Mutations in a nanobody against a Listeria heavy metal-associated domain

The target is a heavy metal-associated domain-containing protein from Listeria monocytogenes.

Target sequence: MAEKTVYRVDGLSCTNCAGKFEKNVKQLPGVTSATVNFGASRISVEGQTTIEELEEAGAFENLIIRDDQEND

Starting nanobody, numbered sequentially along the chain: QVQLVESGGRLVQTGGSLRLSCAASGDTSDVFVSGWFRQAPGKEREFVAAISRRRGHTYYADSVAGRFTISRDNAKNTVALQMNSLKPEDTAIYYCAAVSRLSKYRRKTYWGQGTQVTVSS

Predicted structure:
């Protein structure tokens, strides 16, 4: 069963950086799709993943990944 | 502090293969991702491949997917890049990179000095 989960992405400074992150997340073994919403600083992920895996995918873009439920 | 040393860069023919190696030393305990970038003359440094330290997940730029393979040996603190089906556009200085956690919200990226790969006709 594929899940759709939204995460906050801190540190997105440009659309090119968002694109690199999105491409890396799509390569994670449990992910069936991923879409970065640059304007909302969010990524929507279908499949199974963890914040640790998402941070690895965004490591070279210096991104911090948070649960969408965390306080603003 | 982490030091990274690349090796293996040389001149190869189009269609050839080459294996790069990156040896890490120093305090590598907080490194969680390692990878390779490259920079051709007159261009910005671009991402090539990465591998996560703990789980071994790999990531590739579209331009190298299917041709390059990144791998790691955590016991030896090394990361390798196997490059097959090389093209002239792969000509660049290849840099090893590693990302370490400084804190929950801070990272530091370490870079090697680079190794030259030249792919000829």
């Amino acid at each position: 069963m594929a899940e759709k989960t939204v995460y906050r992405v801190d540190g997105l400074s440009c659309t090119n950086c968002a694109g690199k992150f999105e491409k890396n997340v799509k390569q994670l073994p449990g992910v069936t799709s991923a879409t970065v919403n640059f304007g909302a600083s969010r990524i929507s992920v279908e499949g199974q993943t963890t914040i640790e895996e998402l941070e690895e995918a965004g490591a070279f873009e210096n991104l911090i990944i948070r649960d969408d439920q965390e306080n603003d | 502090q982490v030091q990274l040393v690349e090796s293996g860069g040389r001149l190869v023919q189009t269609g050839g293969s080459l294996r790069l190696s990156c040896a890490a030393s120093g305090d590598t305990s907080d490194v969680f991702v390692s990878g390779w970038f490259r920079q051709a003359p007159g261009k910005e440094r671009e991402f090539v491949a990465a591998i996560s330290r703990r789980r071994g997940h790999t990531y590739y730029a579209d331009s190298v997917a299917g041709r390059f393979t990144i791998s790691r040996d955590n016991a030896k603190n090394t990361v390798a890049l196997q490059m097959n089906s090389l093209k002239p556009e792969d000509t660049a200085i290849y840099y090893c990179a590693a990302v370490s956690r400084l804190s929950k919200y801070r990272r530091k990226t370490y870079w090697g000095q680079g190794t030259q790969v030249t792919v000829s006709s």

All structures and binding effects described here are computed predictions, and none has been measured.

Design 1 introduces S52Y in CDR2, where the serine lies against target E56. Predicted affinity is much lower than for the starting nanobody, which remains the working design. The tyrosine still meets E56, but binder A50 loses target F60, and binder H57 loses target L28 and its hydrogen bond to E53. The ring probably crowds its neighbours away from the target.

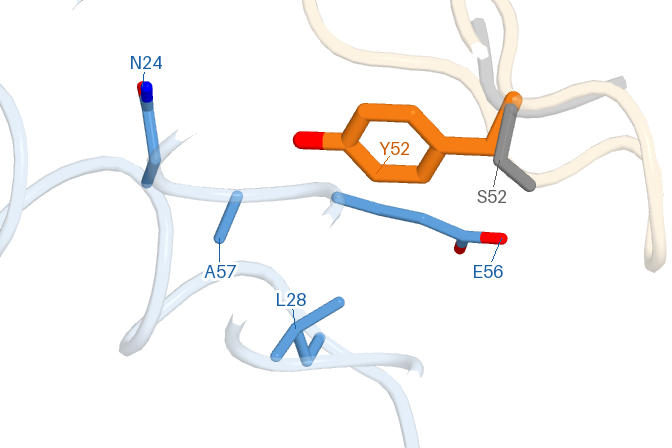
S52Y is shown near target N24, L28, E56 and A57, with the old side chain gray, the new one orange and target residues blue. These views use one predicted model apiece and draw its polar contacts as dashes; a bond that most other predictions lack is treated as absent in the text.

Design 2 combines S34Y in CDR1, where serine grazes target F60, with Y59K in CDR2, where tyrosine rests against target N24, Q27, L28 and A57. The pair lowers predicted affinity and is dropped. Y34 hardly reaches F60, K59 only skims N24, E56 and A57, and binder A50 and H57 lose the same contacts as in design 1. Lost aromatic packing is a plausible cause, though neither mutation is isolated.

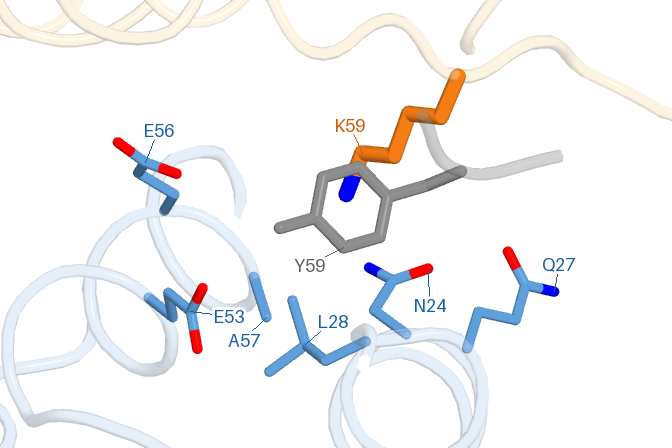
Y59K is shown with target N24, Q27, L28, E53, E56 and A57.

Design 3 places G35Y in CDR1, at a glycine just within reach of target F60. Predicted affinity falls sharply, and the glycine stays. No reliable bound arrangement emerges; the tyrosine may fill space that F60 needs.

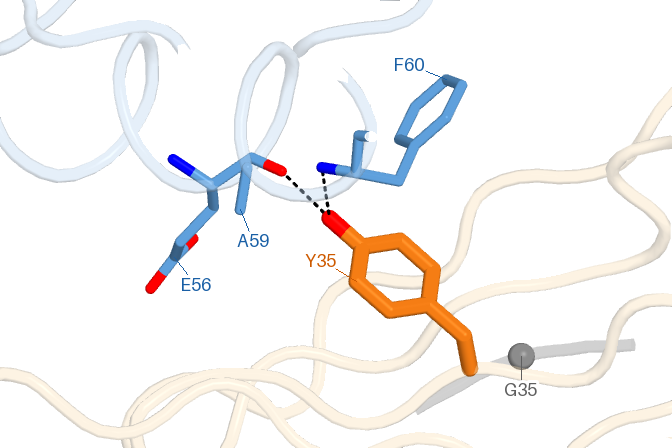
G35Y is shown beside target E56, A59 and F60.

Design 4 pairs H57R in CDR2 with R107K in CDR3. The histidine contacts target L28 and P29 and hydrogen-bonds to E53, while the arginine forms a salt bridge with target E55. Predicted affinity is lower, so neither is kept. R57 bridges to E53 and retains P29 but leaves L28, and K107 trades E55 for a hydrogen bond to the target L63 backbone. Either change could be responsible.

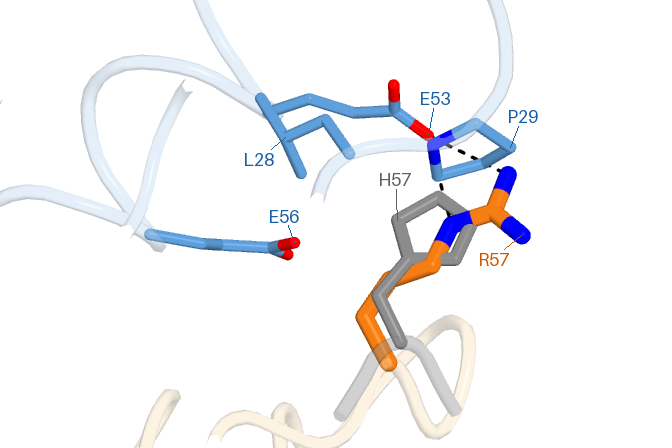
H57R is shown with target L28, P29, E53 and E56.

Design 5 makes R54K at a CDR2 arginine that forms a salt bridge with target E52. Predicted affinity is essentially unchanged, and the working design stands. Lysine makes the same bridge, suggesting that either positive side chain serves.

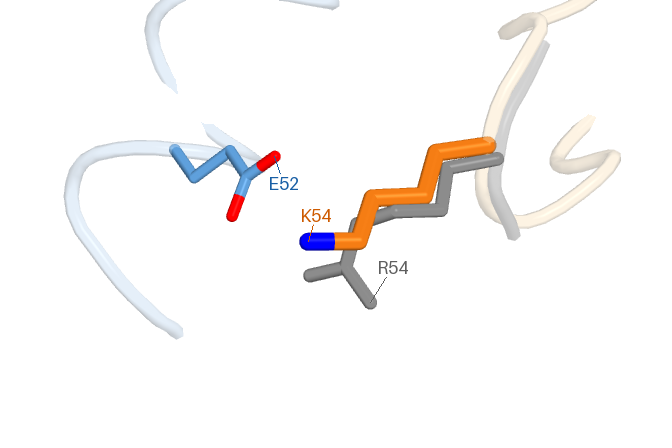
R54K is shown opposite target E52.

Design 6 carries S103T and K104R in CDR3. The serine has no persistent target contact, and the lysine only brushes target I64. With higher predicted affinity, this becomes the working design. T103 still makes no lasting contact, whereas R104 forms a salt bridge with target E55 and a hydrogen bond to the I65 backbone. Arginine's broad guanidinium group suits such bonding and may contribute, but the two mutations are not separated.

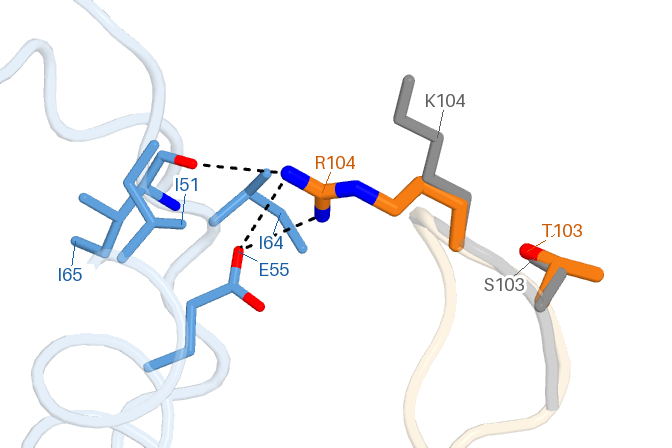
K104R and S103T are shown near target I51, E55, I64 and I65.

Design 7 applies R107F to the arginine paired with target E55. The result is lower predicted affinity, and arginine is retained. Phenylalanine lies against target I64 instead. Its rigid ring may fit this spot poorly, although the contacts alone do not settle the cause.

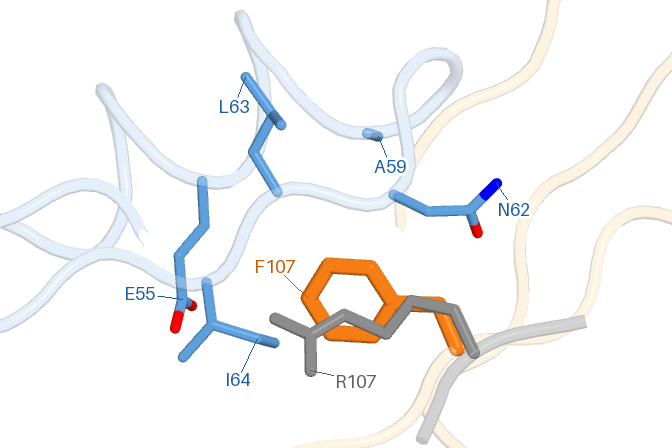
R107F is shown with target E55, A59, N62, L63 and I64.

Design 8 introduces H57N; in the working design, the histidine touches target P29 and E53 and hydrogen-bonds to the latter. Predicted affinity rises, and the mutation is carried forward. Asparagine preserves the hydrogen bond and lies against both L28 and P29. A compact polar group seems to fit better between this target loop and the acidic helix.

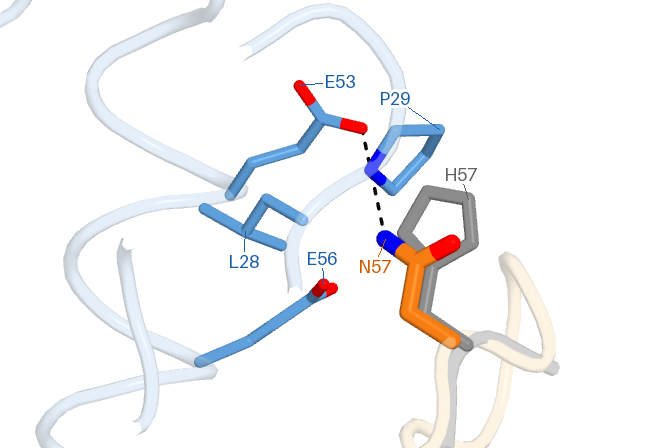
H57N is shown among target L28, P29, E53 and E56.

Design 9 makes G35Q at the glycine bordering target F60. Predicted affinity is far lower, and the mutation is discarded. Glutamine contacts F60 and hydrogen-bonds to its backbone, and binder F47, Y59 and D62 gain contacts too. However, binder V33 and A97 lose F60, and V99 loses target A59. As with tyrosine, added bulk probably keeps F60 from settling into its hydrophobic pocket.

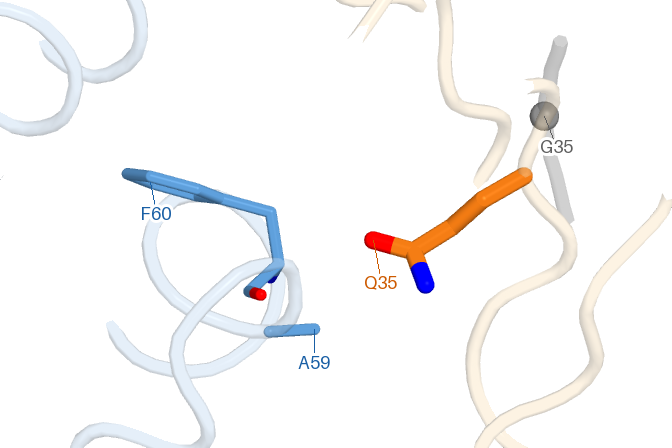
G35Q is shown beside target A59 and F60.

Design 10 introduces F32L in CDR1, where the ring covers target E56 and A59. This lowers predicted affinity and is not adopted. Leucine touches target E55 instead; binder Y105 gains a hydrogen bond to target R66, but binder R55 loses its salt bridge to target E52. A flat ring likely covers this stretch of helix better than a branched chain.

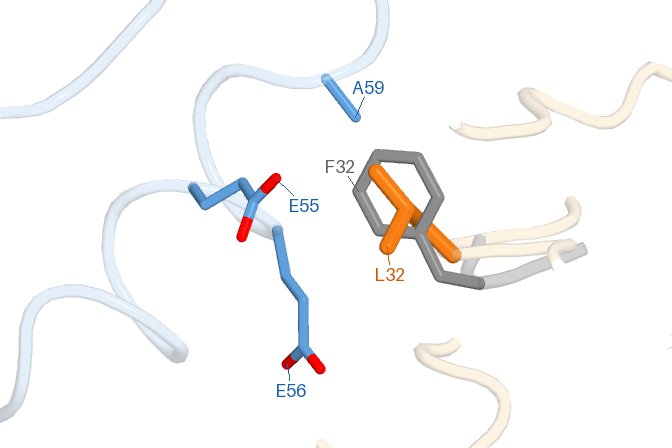
F32L is shown with target E55, E56 and A59.

Design 11 makes Y59F, removing the hydroxyl from a ring that contacts target N24, L28 and A57. Predicted affinity is higher, and F59 joins the working design. The ring keeps those partners and adds target E56, to which binder S52 and N57 now hydrogen-bond. Losing the hydroxyl may let CDR2 settle more snugly on the helix.

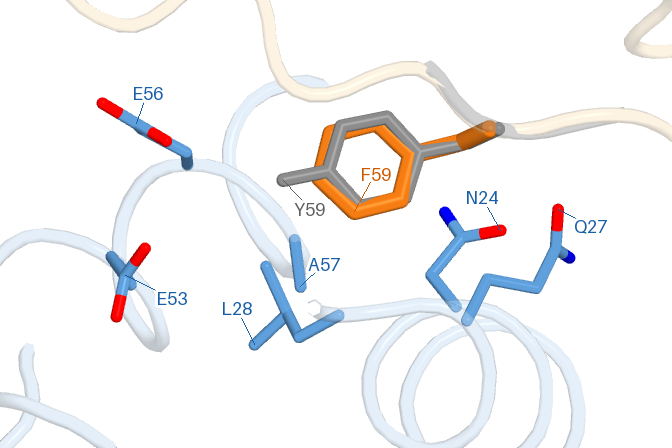
Y59F is shown with target N24, Q27, L28, E53, E56 and A57.

Design 12 applies F59V to that ring, which spans target N24, L28, E56 and A57. Predicted affinity drops, so phenylalanine stays. Valine reaches only N24 and Q27, and binder N57 loses both L28 and its hydrogen bond to E56. Valine is hydrophobic but appears too short to span the two target helices.

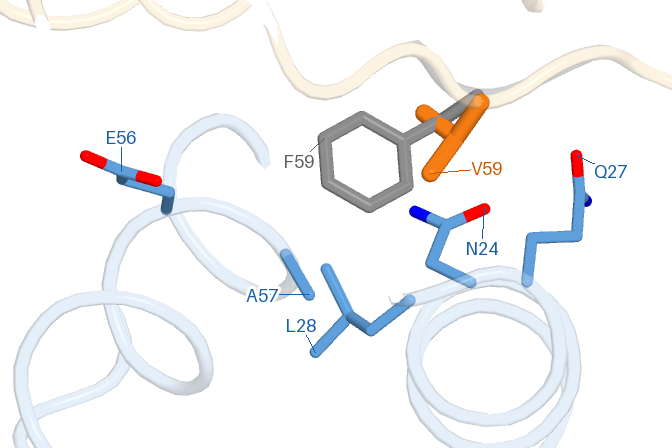
F59V is shown near target N24, Q27, L28, E56 and A57.

Design 13 combines F59Y, at the same ring, with R107L, at the arginine bridging to target E55. Together they give much lower predicted affinity and are set aside. Y59 exchanges target E56 for Q27, and L107 lies against target N62 and I64. Binder S52 and N57 lose their hydrogen bonds to E56, and binder Y105 leaves I64. The loss around E56 mirrors design 11, which casts suspicion on the hydroxyl.

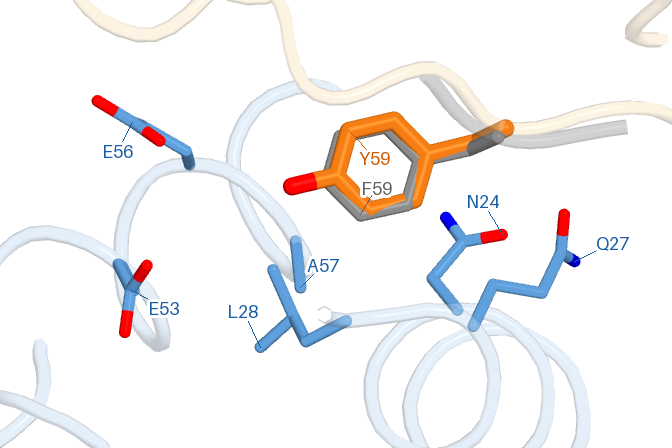
F59Y is shown with target N24, Q27, L28, E53, E56 and A57.

Design 14 makes R107L alone, again replacing a partner of target E55. Predicted affinity barely moves, and the working design keeps arginine. Leucine contacts target N62 and I64, perhaps offsetting the lost bridge in a way the bulkier phenylalanine cannot. The decline in design 13 therefore probably comes from F59Y, alone or in combination.

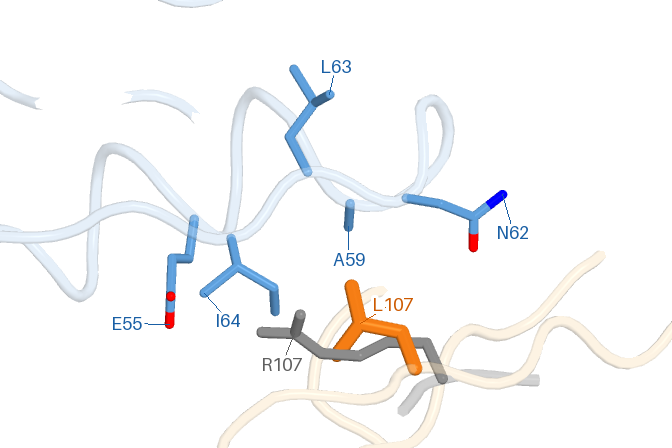
R107L is shown with target E55, A59, N62, L63 and I64.

Design 15 pairs R104F and Y105N in CDR3. The arginine bonds to target E55 and the I65 backbone, and the tyrosine rests against target I64. Predicted affinity is about the same, and neither is adopted. F104 has no lasting target contact, N105 still meets I64, and binder R107 gains target N62. The bonds of R104 thus look dispensable in this setting, which leaves the reason for the gain in design 6 uncertain.

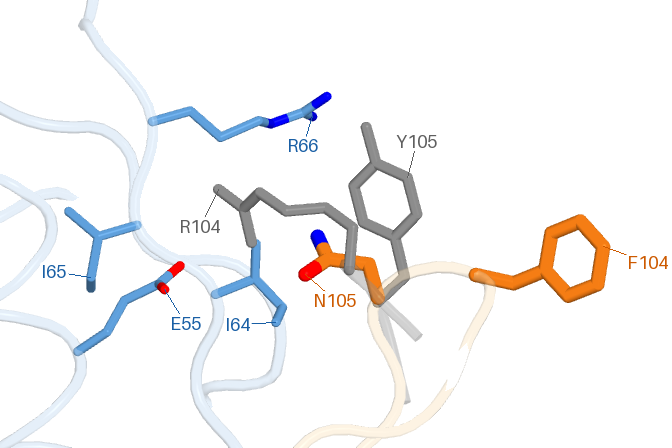
Y105N and R104F are shown near target E55, I64, I65 and R66.

Design 16 introduces S34W at the serine that grazes target F60. Predicted affinity holds level, and serine is retained. Tryptophan also makes only glancing contact, so this side chain probably points away from the pocket.

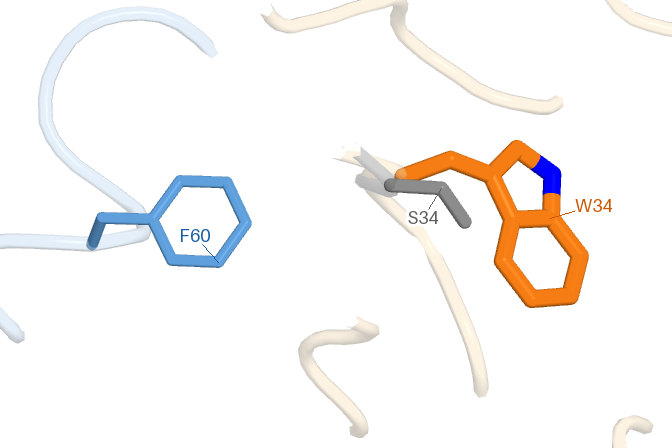
S34W is shown near target F60.

The best design overall is design 11, which carries H57N, Y59F, S103T and K104R. Its predicted affinity is much higher than that of the starting nanobody, and its interface is modelled with confidence.

Final sequence: QVQLVESGGRLVQTGGSLRLSCAASGDTSDVFVSGWFRQAPGKEREFVAAISRRRGNTFYADSVAGRFTISRDNAKNTVALQMNSLKPEDTAIYYCAAVSRLTRYRRKTYWGQGTQVTVSS

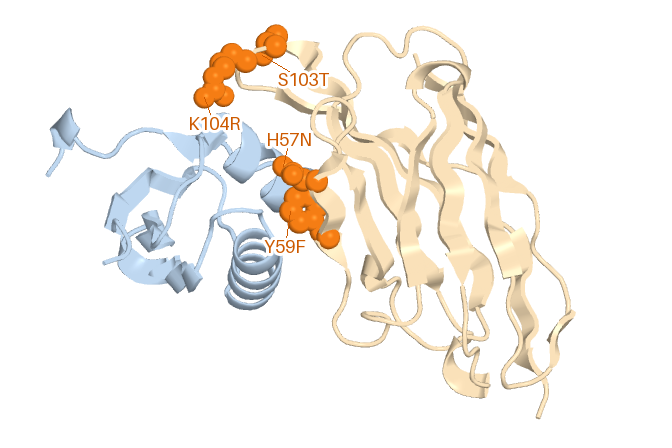
The whole final complex is shown with the target pale blue, the binder pale orange and side chains that differ from the start as orange spheres.

The predictions favor a binder that encloses target F60 with V33, F37, A50, A97, V99 and T109, while glycine at binder position 35 leaves it room. They favor phenylalanine at 32, over target E56 and A59, and at 59, across target N24, L28, E56 and A57. Compact polar residues suit binder positions 52 and 57, where serine hydrogen-bonds to target E56 and asparagine to E53 and E56.

Around this core, binder R55 pairs with target E56, binder R101, R104 and R107 with target E55, and binder D62 with target K23, although the bridges from 104 and 107 each appear replaceable. The predictions argue against bulk at binder positions 35 and 52, leucine at 32, valine or tyrosine in place of F59, and phenylalanine at 107.